A lysine on an exposed strand marks this site on bacterial dihydroneopterin aldolase, an enzyme of folate synthesis. Aromatic side chains and a helix lie nearby, and the binder facing them is a nanobody. All structures and binding effects described here come from computation, and none has been measured in a laboratory.

Target sequence: MIEFDINGIKLYGFHGLYERERELGQFFKIDISYIMKKGKPYPDYTEVIKTATDVFLEHKYHYLEDVADALCDKILSLFHVESVKIRVTKLHPPLNIDVENVSCTVEKRK

Starting nanobody: QVQLVESGGGLVQAGGSLRLSCAASGRTDSILQSGWFRQAPGKEREFVAVVSALGGATDYAHSVKGRFTISRDNAKNTVYLQMNSLKPEDTAVYYCAVDDLDDTSPSWAYWGQGTQVTVSS

This is the structural model for those sequences.
């Protein structure tokens, strides 16, 4: 099995439960891992990054889970992969407690 | 390092139009997103618009959606903000900003110097 990893895609976006997050935006990090299908053309990772960026900006979600879920679905639909794993991290969450970041990981298979 | 230079600001009557430009120079191949922000006197800097470098996907603040259009010319490493139907409330210093793939901080990596937009009634 061949796993391909794209780590540390930094994107400004408008996801979150609080209205100010969806209006003002903040930085997120996206990490992508996928298992390649044997006997199929390997995905062009620059096209995977482009797809992730487009999906990330297409909608405003309340929950990180839904961002990660949408990314997984789109990558599975467009690329020849057996599975994909997406980690979406909110780099500086607007919390009143001392936490470095929060993240959600979603994995899906075909 | 990336340097950003805004231009195109000025004085315009309400209902008018302006086009702002943000020219990027230096190591620009690591930019994924560019954005426009603005700051009126006595107020915090606020988001205006963002565009992705690869796919061209965009988003806008509610207050400007339908009136402002952000776009990117990849060959010129320049981002534009077309501002139509301008209102006095749009009066501010407008800043462009870019991210940097190599910068892991939760902030925009580079900012321009700003360009003044003044909308008279």
């Amino acid at each position: 099995m061949i796993e391909f990893d794209i780590n540390g895609i930094k994107l400004y976006g408008f996801h979150g439960l609080y209205e100010r997050e969806r209006e003002l935006g903040q930085f997120f990090k996206i990490d992508i891992s996928y298992i390649m299908k044997k006997g199929k053309p390997y995905p062009d990772y620059t096209e995977v990054i482009k797809t992730a960026t487009d999906v990330f900006l297409e909608h405003k979600y309340h929950y990180l889970e839904d961002v990660a879920d949408a990314l997984c679905d789109k990558i599975l639909s467009l690329f020849h992969v057996e599975s994909v794993k997406i980690r979406v991290t909110k780099l500086h969450p607007p919390l009143n407690i001392d936490v470095e970041n929060v993240s959600c990981t979603v994995e899906k298979r075909k | 390092q990336v340097q950003l230079v805004e231009s195109g600001g000025g004085l315009v009557q309400a209902g008018g139009s302006l086009r702002l430009s943000c020219a990027a120079s230096g190591r620009t191949d690591s930019i994924l997103q560019s954005g426009w922000f603005r700051q009126a006197p006595g107020k915090e800097r606020e988001f205006v618009a963002v565009v992705s470098a690869l796919g061209g996907a965009t988003d806008y603040a509610h207050s400007v959606k339908g009136r402002f259009t952000i776009s990117r010319d990849n060959a010129k490493n320049t981002v534009y903000l077309q501002m139509n139907s301008l209102k006095p409330e749009d009066t501010a210093v407008y800043y462009c900003a870019v991210d940097d793939l190599d910068d892991t901080s939760p902030s925009w990596a580079y900012w321009g110097q700003g360009t003044q937009v003044t909308v008279s009634s």

Residues are numbered sequentially along each chain, not by an antibody scheme. At the start, the nanobody's CDR3 surrounds that lysine, the target's Lys10, and reaches Tyr12, Phe27, Leu91 and His92. CDR1 meets the target's Leu11 and Tyr12, while CDR2 covers Phe14, Lys60 and the helix bearing Lys50, Asp54 and Leu57. Each candidate adds nanobody mutations to the baseline, the best design so far.

What does Ser52Asn + Gly56His + Asp59Ile + Ser107Lys do? Predicted affinity falls, and the model cannot place the nanobody reliably. Isoleucine cannot keep CDR2 Asp59's salt bridge to the target's Lys60, and CDR3 Lys107 would bring positive charge near Lys10. Either may hurt, but four simultaneous changes leave the cause open.

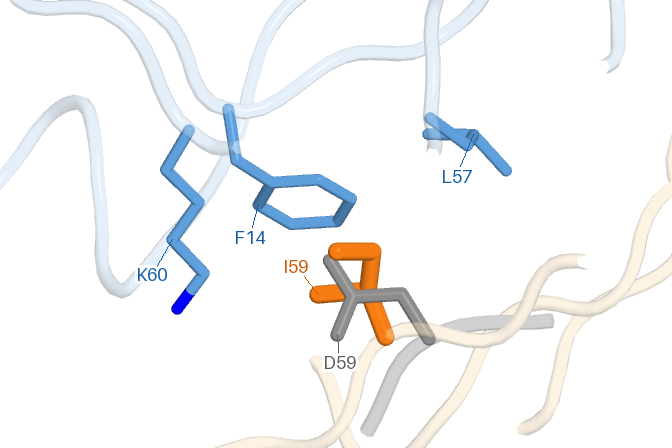
Asp59Ile beside the target's Phe14, Leu57 and Lys60, with the old side chain gray, the new one orange and target residues blue. Dashes in these pictures mark polar contacts in a single prediction; the text goes by what most predictions agree on, which may be fewer bonds.

How does Leu32Pro + Asp103Gly + Ser107Asp + Trp108Tyr compare? It scores far below the baseline, with no dependable pose. In the baseline, CDR1 Leu32 touches the target's Leu11, while in CDR3 Asp103 pairs with Lys10 and Trp108 lies against Tyr12 and Phe27. Shrinking all three side chains plausibly removes too much support.

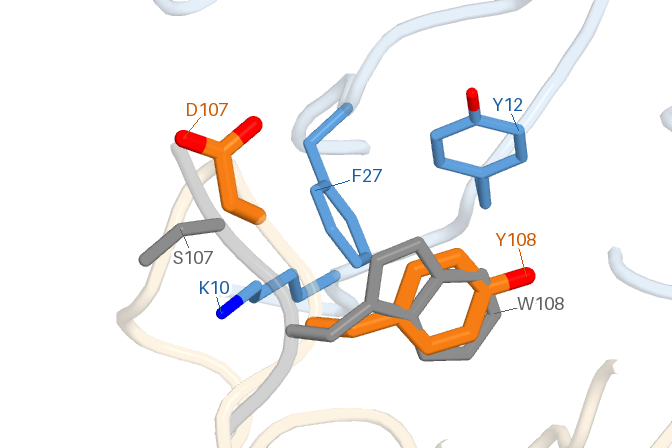
Trp108Tyr and Ser107Asp, overlaid on the earlier pose, with the target's Lys10, Tyr12 and Phe27.

What comes of Gly56Ser + Pro106Glu? Predicted affinity rises, and both mutations enter the baseline. In CDR2, Ser56 hydrogen-bonds to the target's Asp54, which glycine only grazed. In CDR3, Glu106 keeps proline's contact with Leu91 and forms a hydrogen bond to His92. Nonpolar contacts with the helix also grow, though the nanobody's Asp103 loses its backbone bond to Lys10. The new polar partners may explain the gain, but neither is tested alone.

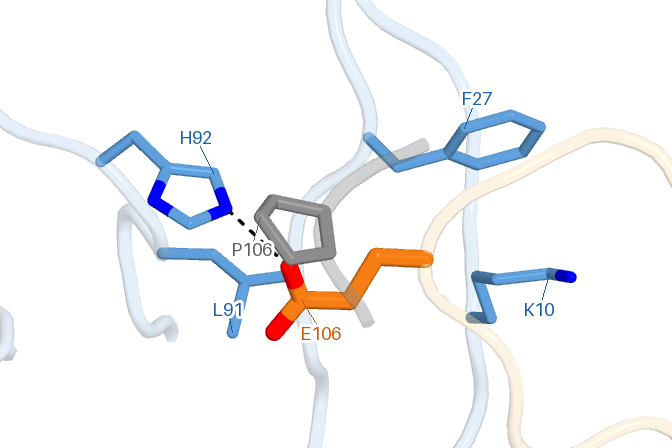
Pro106Glu with the target's Lys10, Phe27, Leu91 and His92.

And Val50Phe + Leu54Ile, both in CDR2? Predicted affinity falls steeply, and the binding position becomes uncertain. Val50 had nestled against the target's Phe14 and Leu57, and Leu54 against Lys50 and Asp54. Both replacements are still hydrophobic, so the trouble may be shape: a large ring at one position, earlier branching at the other.

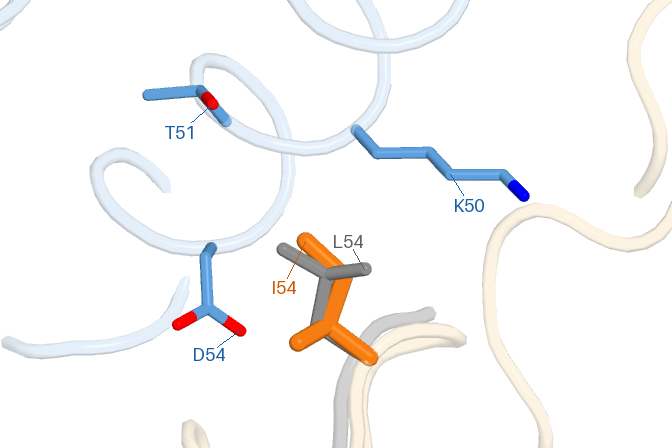
Leu54Ile near the target's Lys50, Thr51 and Asp54.

Where does Ser52Tyr + Asp103Ala land? It scores far below the baseline and yields no trustworthy complex. CDR2 Ser52 sat against the target's Thr53 and hydrogen-bonded to Asp54, in a space that may be too tight for tyrosine. Alanine also gives up CDR3's salt bridge from position 103 to Lys10.

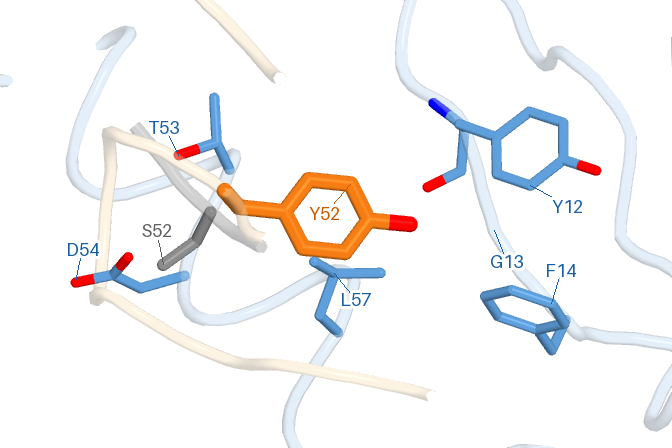
Ser52Tyr, superimposed on the earlier pose, among the target's Tyr12, Gly13, Phe14, Thr53, Asp54 and Leu57.

What happens with Val50Leu + Leu54Tyr + Ser56Gln + Glu106Asp? Predicted affinity falls. Leu50 adds a contact with the target's Tyr12, and Asp106 still bonds to His92, but no longer reaches Leu91. Tyr54 keeps only the Lys50 contact, and Gln56 loses serine's bond to Asp54. A looser hold on the helix may outweigh the added contact.

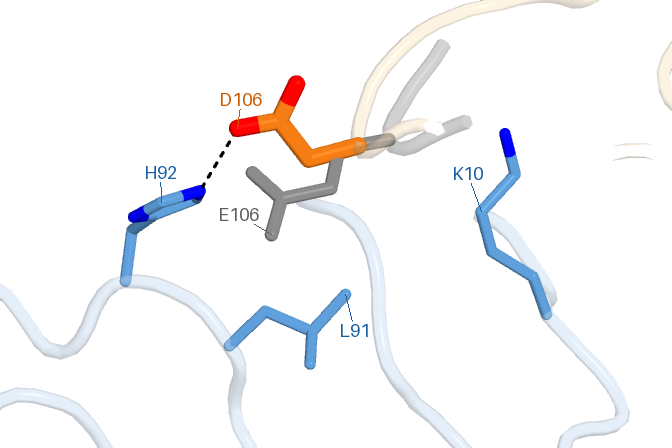
Glu106Asp with the target's Lys10, Leu91 and His92.

How does Ala57Ser + Asp103Glu fare? Though both changes are conservative, the candidate scores far below the baseline. CDR2 Ser57 retains alanine's contacts with the target's Asp54 and Leu57 and adds a bond to the Asp54 backbone. Glu103, however, scarcely meets Lys10. The lost salt bridge is the likelier cost, suggesting that the right charge also needs the right reach.

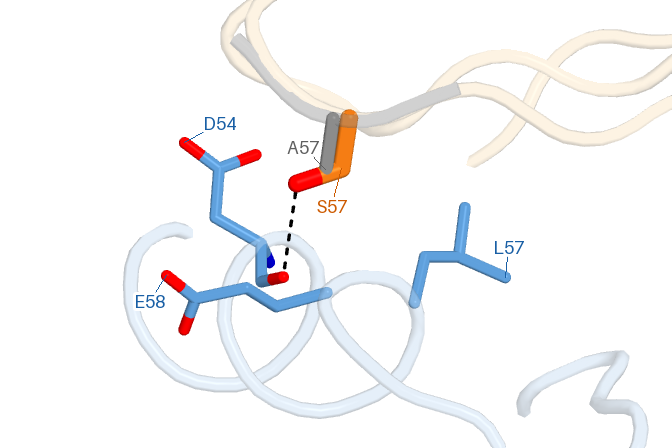
Ala57Ser beside the target's Asp54, Leu57 and Glu58.

What about Ser52Asn + Asp59Gln + Asp99Phe + Glu106Pro? Predicted affinity rises, and all four carry forward. Asn52 keeps the bond to the target's Asp54, adds one to the Thr53 backbone and touches Leu57. Gln59 trades the Lys60 salt bridge for close contact with Lys60 and Leu57 and a bond to the Leu57 backbone. In CDR3, Phe99 exchanges a salt bridge with Lys10 for packing along Lys10 and Leu11, still touching Phe27, and Pro106 rests against Leu91 and His92. The two amides' backbone bonds are a plausible source of the gain. Asn52 also appeared in the first candidate, so a combination's result need not apply to each member.

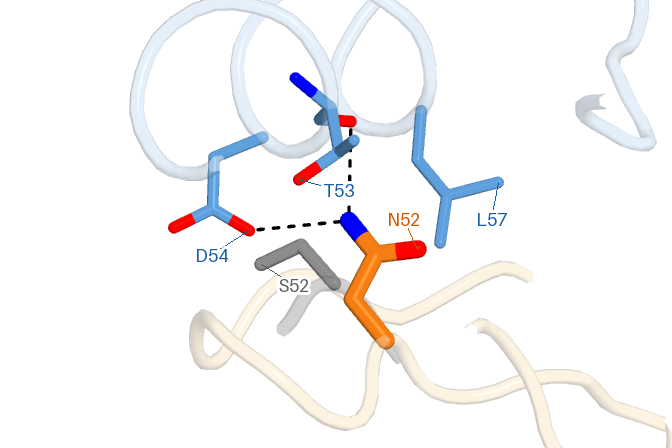
Ser52Asn with the target's Thr53, Asp54 and Leu57.

What follows from Pro106Glu + Ser107Trp in CDR3? Predicted affinity falls sharply, leaving no convincing pose. Glu106 was accommodated earlier, so suspicion rests more on tryptophan. Its bulk may displace the backbone at position 107, which had bonded to the target's Lys10.

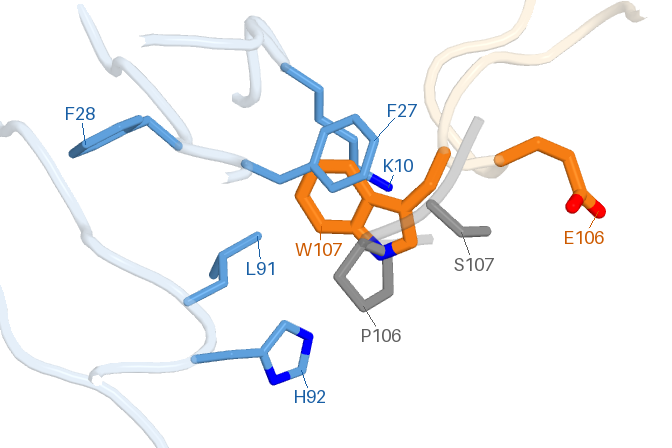
Ser107Trp and Pro106Glu near the target's Lys10, Phe27, Phe28, Leu91 and His92.

How does the model treat Gln59Asn + Phe99Leu? The pair scores far below the baseline. Leu99 touches the same target residues as phenylalanine. The shorter Asn59 keeps its bond to the Leu57 backbone but loses Lys60, and the nanobody's Asn52 loses its Thr53 backbone bond and Leu57 contact. CDR2 may have shifted, although these modest changes hardly explain so large a drop.

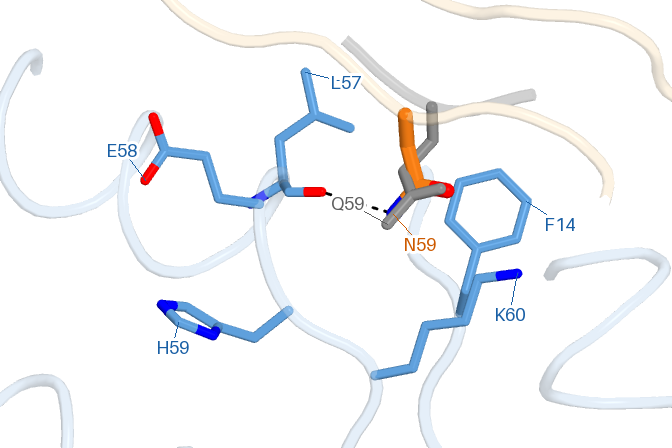
Gln59Asn with the target's Phe14, Leu57, Glu58, His59 and Lys60.

What is the effect of Asp103Thr + Trp108Arg? Predicted affinity falls a long way, and no reliable arrangement emerges. Threonine cannot form a salt bridge with the target's Lys10. Arginine replaces the broad ring against Tyr12 and Phe27 with a flexible, positive side chain, probably a poor match for aromatics flanked by a lysine.

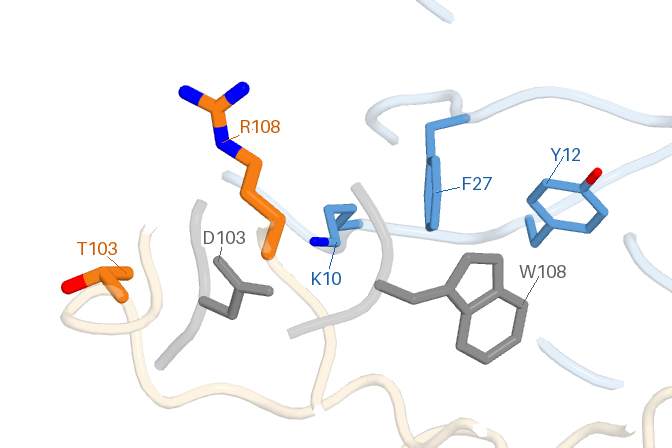
Trp108Arg and Asp103Thr, laid over the earlier pose, with the target's Lys10, Tyr12 and Phe27.

Where does Gly55Lys + Ser107Ala leave the design? It scores far below the baseline. CDR2 Lys55 makes a salt bridge to the target's Asp54, which glycine barely reached, but the nanobody's Ala57 comes away from Asp54 and Leu57. Position 107 loses its backbone bond to Lys10, and CDR1 Gln33 no longer lies against Tyr12. The new charge pair seems to come with a shifted fit, despite some added contacts elsewhere.

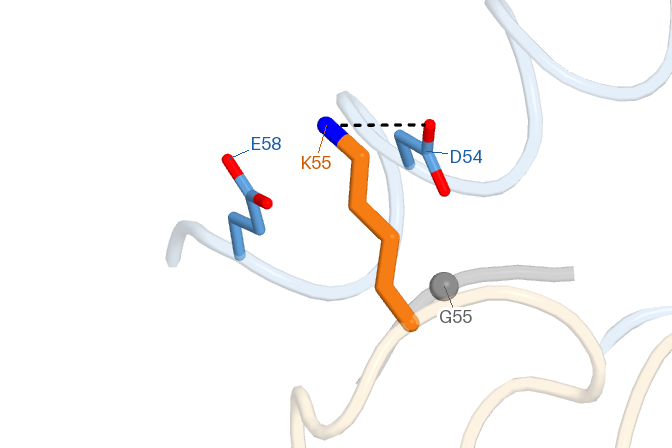
Gly55Lys by the target's Asp54 and Glu58, with the old binder overlaid on the new pose.

What does Asn52Tyr + Ser105Glu bring? Predicted affinity falls heavily, and the pose is unresolved. Tyrosine removes the compact amide that bonded to the target's Thr53 and Asp54, and may again crowd the helix. Glu105 could also disturb CDR3 where the Ser105 backbone bonds to Lys10.

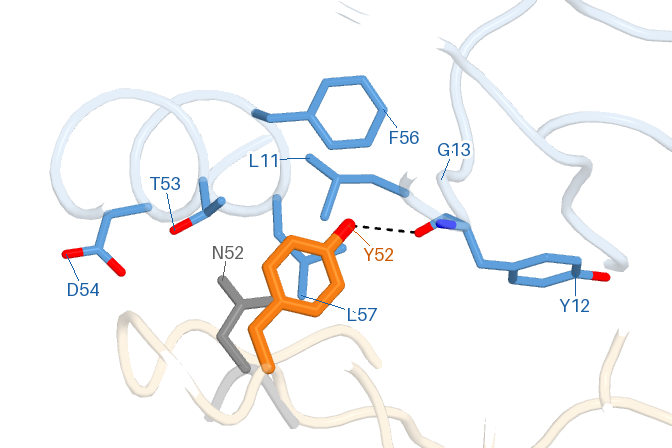
Asn52Tyr among the target's Leu11, Tyr12, Gly13, Thr53, Asp54, Phe56 and Leu57.

And Ser56Gly + Ser107Asp? This candidate scores above the baseline and replaces it. Gly56 gives up a backbone bond to the target's Asp54, while Asp107 keeps serine's backbone bond to Lys10. The contacts do not explain the gain. Negative charge near the lysine or a freer CDR2 turn might help, though Asp107 did not rescue the second candidate.

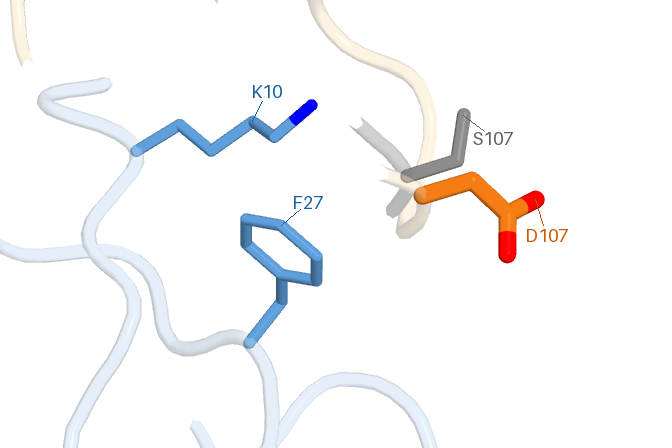
Ser107Asp beside the target's Lys10 and Phe27.

How does Leu32Pro + Gly56Glu + Phe99Ile + Asp103Gly turn out? Predicted affinity falls markedly. Ile99 maintains contact with the target's Lys10 and Phe27, and Glu56 gains a backbone bond to Asp54. But Pro32 only brushes Leu11, Gly103 forfeits the Lys10 salt bridge, and the nanobody's Asp107 loses its bond to that lysine too. The hold on this strand appears to loosen at several points.

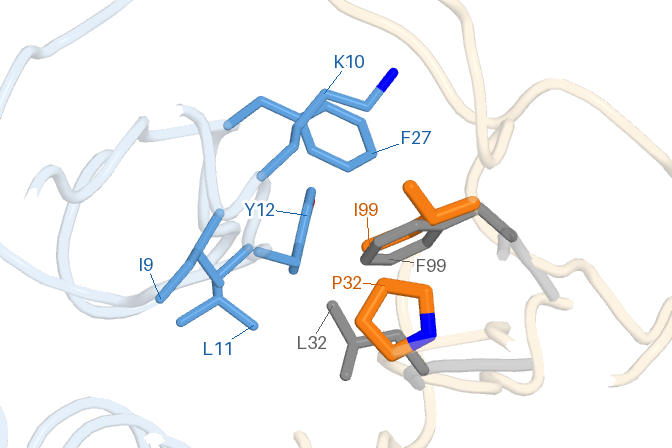
Phe99Ile and Leu32Pro with the target's Ile9, Lys10, Leu11, Tyr12 and Phe27.

What results from Phe99Asp + Asp103Leu? Predicted affinity rises, and the pair joins the baseline. Asp99 restores its salt bridge to the target's Lys10 while still touching Phe27. Leu103 drops its predecessor's salt bridge but lies along Gly8, Lys10 and Lys29, and the nanobody's Asp102 gains a backbone bond to Lys10. The mutations seem complementary: one supplies the charge, and the other covers the strand surface, where lysine's hydrocarbon stem can suit a leucine.

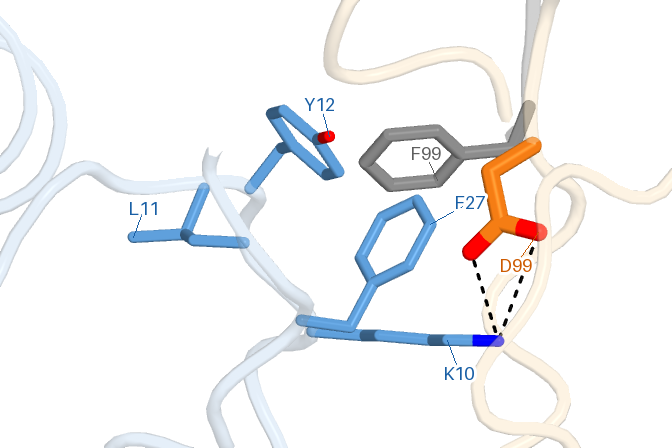
Phe99Asp with the target's Lys10, Leu11, Tyr12 and Phe27.

What does Asn52Phe + Ser105Gly do? It scores far below the baseline, without a credible pose. Phenylalanine cannot reproduce asparagine's hydrogen bonds to the target's Thr53 and Asp54. Glycine could still bond to Lys10 through its backbone, but may leave CDR3 too flexible.

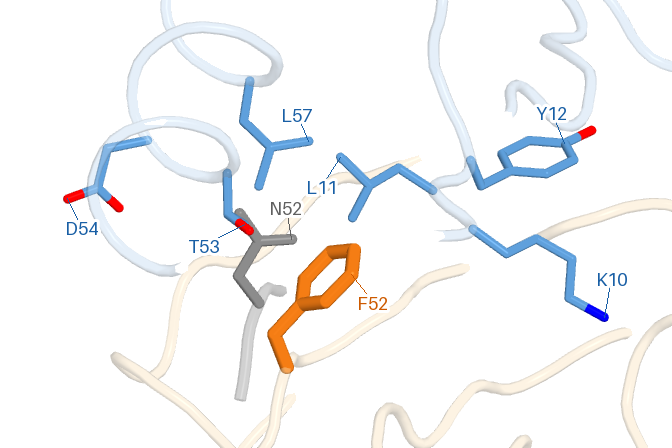
Asn52Phe near the target's Lys10, Leu11, Tyr12, Thr53, Asp54 and Leu57.

The best design is therefore the one produced by Phe99Asp + Asp103Leu. It scores far above the starting nanobody and has a confidently modelled interface. After the reversions at positions 56, 99 and 106, its net change is Ser52Asn + Asp59Gln + Asp103Leu + Ser107Asp.

Final nanobody: QVQLVESGGGLVQAGGSLRLSCAASGRTDSILQSGWFRQAPGKEREFVAVVNALGGATQYAHSVKGRFTISRDNAKNTVYLQMNSLKPEDTAVYYCAVDDLDLTSPDWAYWGQGTQVTVSS

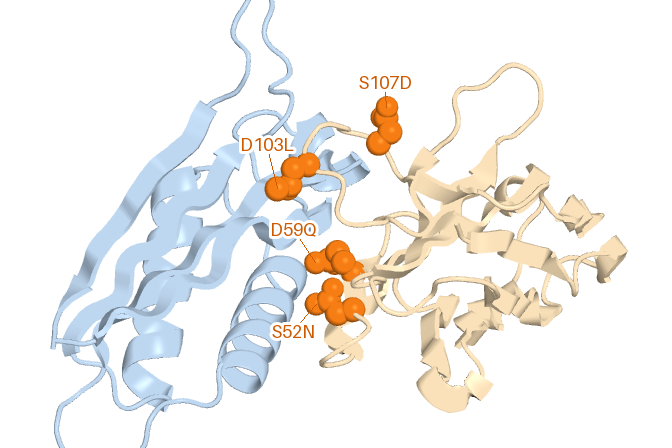
The final complex, with the target pale blue, the nanobody pale orange and side chains that differ from the start as orange spheres.

The predictions favor a binder that surrounds the target's Lys10 with a well-placed carboxylate and backbone hydrogen bonds. Here CDR3 provides Asp99 and the backbones of Asp102 and Ser105, with Leu103 alongside. The target's Tyr12 and Phe27 appear to suit a broad aromatic, Trp108, while the nanobody's Gln33 bonds to the Tyr12 backbone and its Phe47 and Val50 cover Phe14. Along the target's helix, the favored pattern is two amides, Asn52 and Gln59, bonding to the Thr53 and Leu57 backbones, supported by Leu54 and a small Ala57.

The predictions discourage aromatic rings at binder position 52, replacing Trp108, lysine or tryptophan at 107, and removing the acid at 103 without supplying both packing and another partner for Lys10. Every candidate changes several residues, so these preferences are inferred from combinations, and an extra hydrogen bond or salt bridge looks useful only when the surrounding fit survives.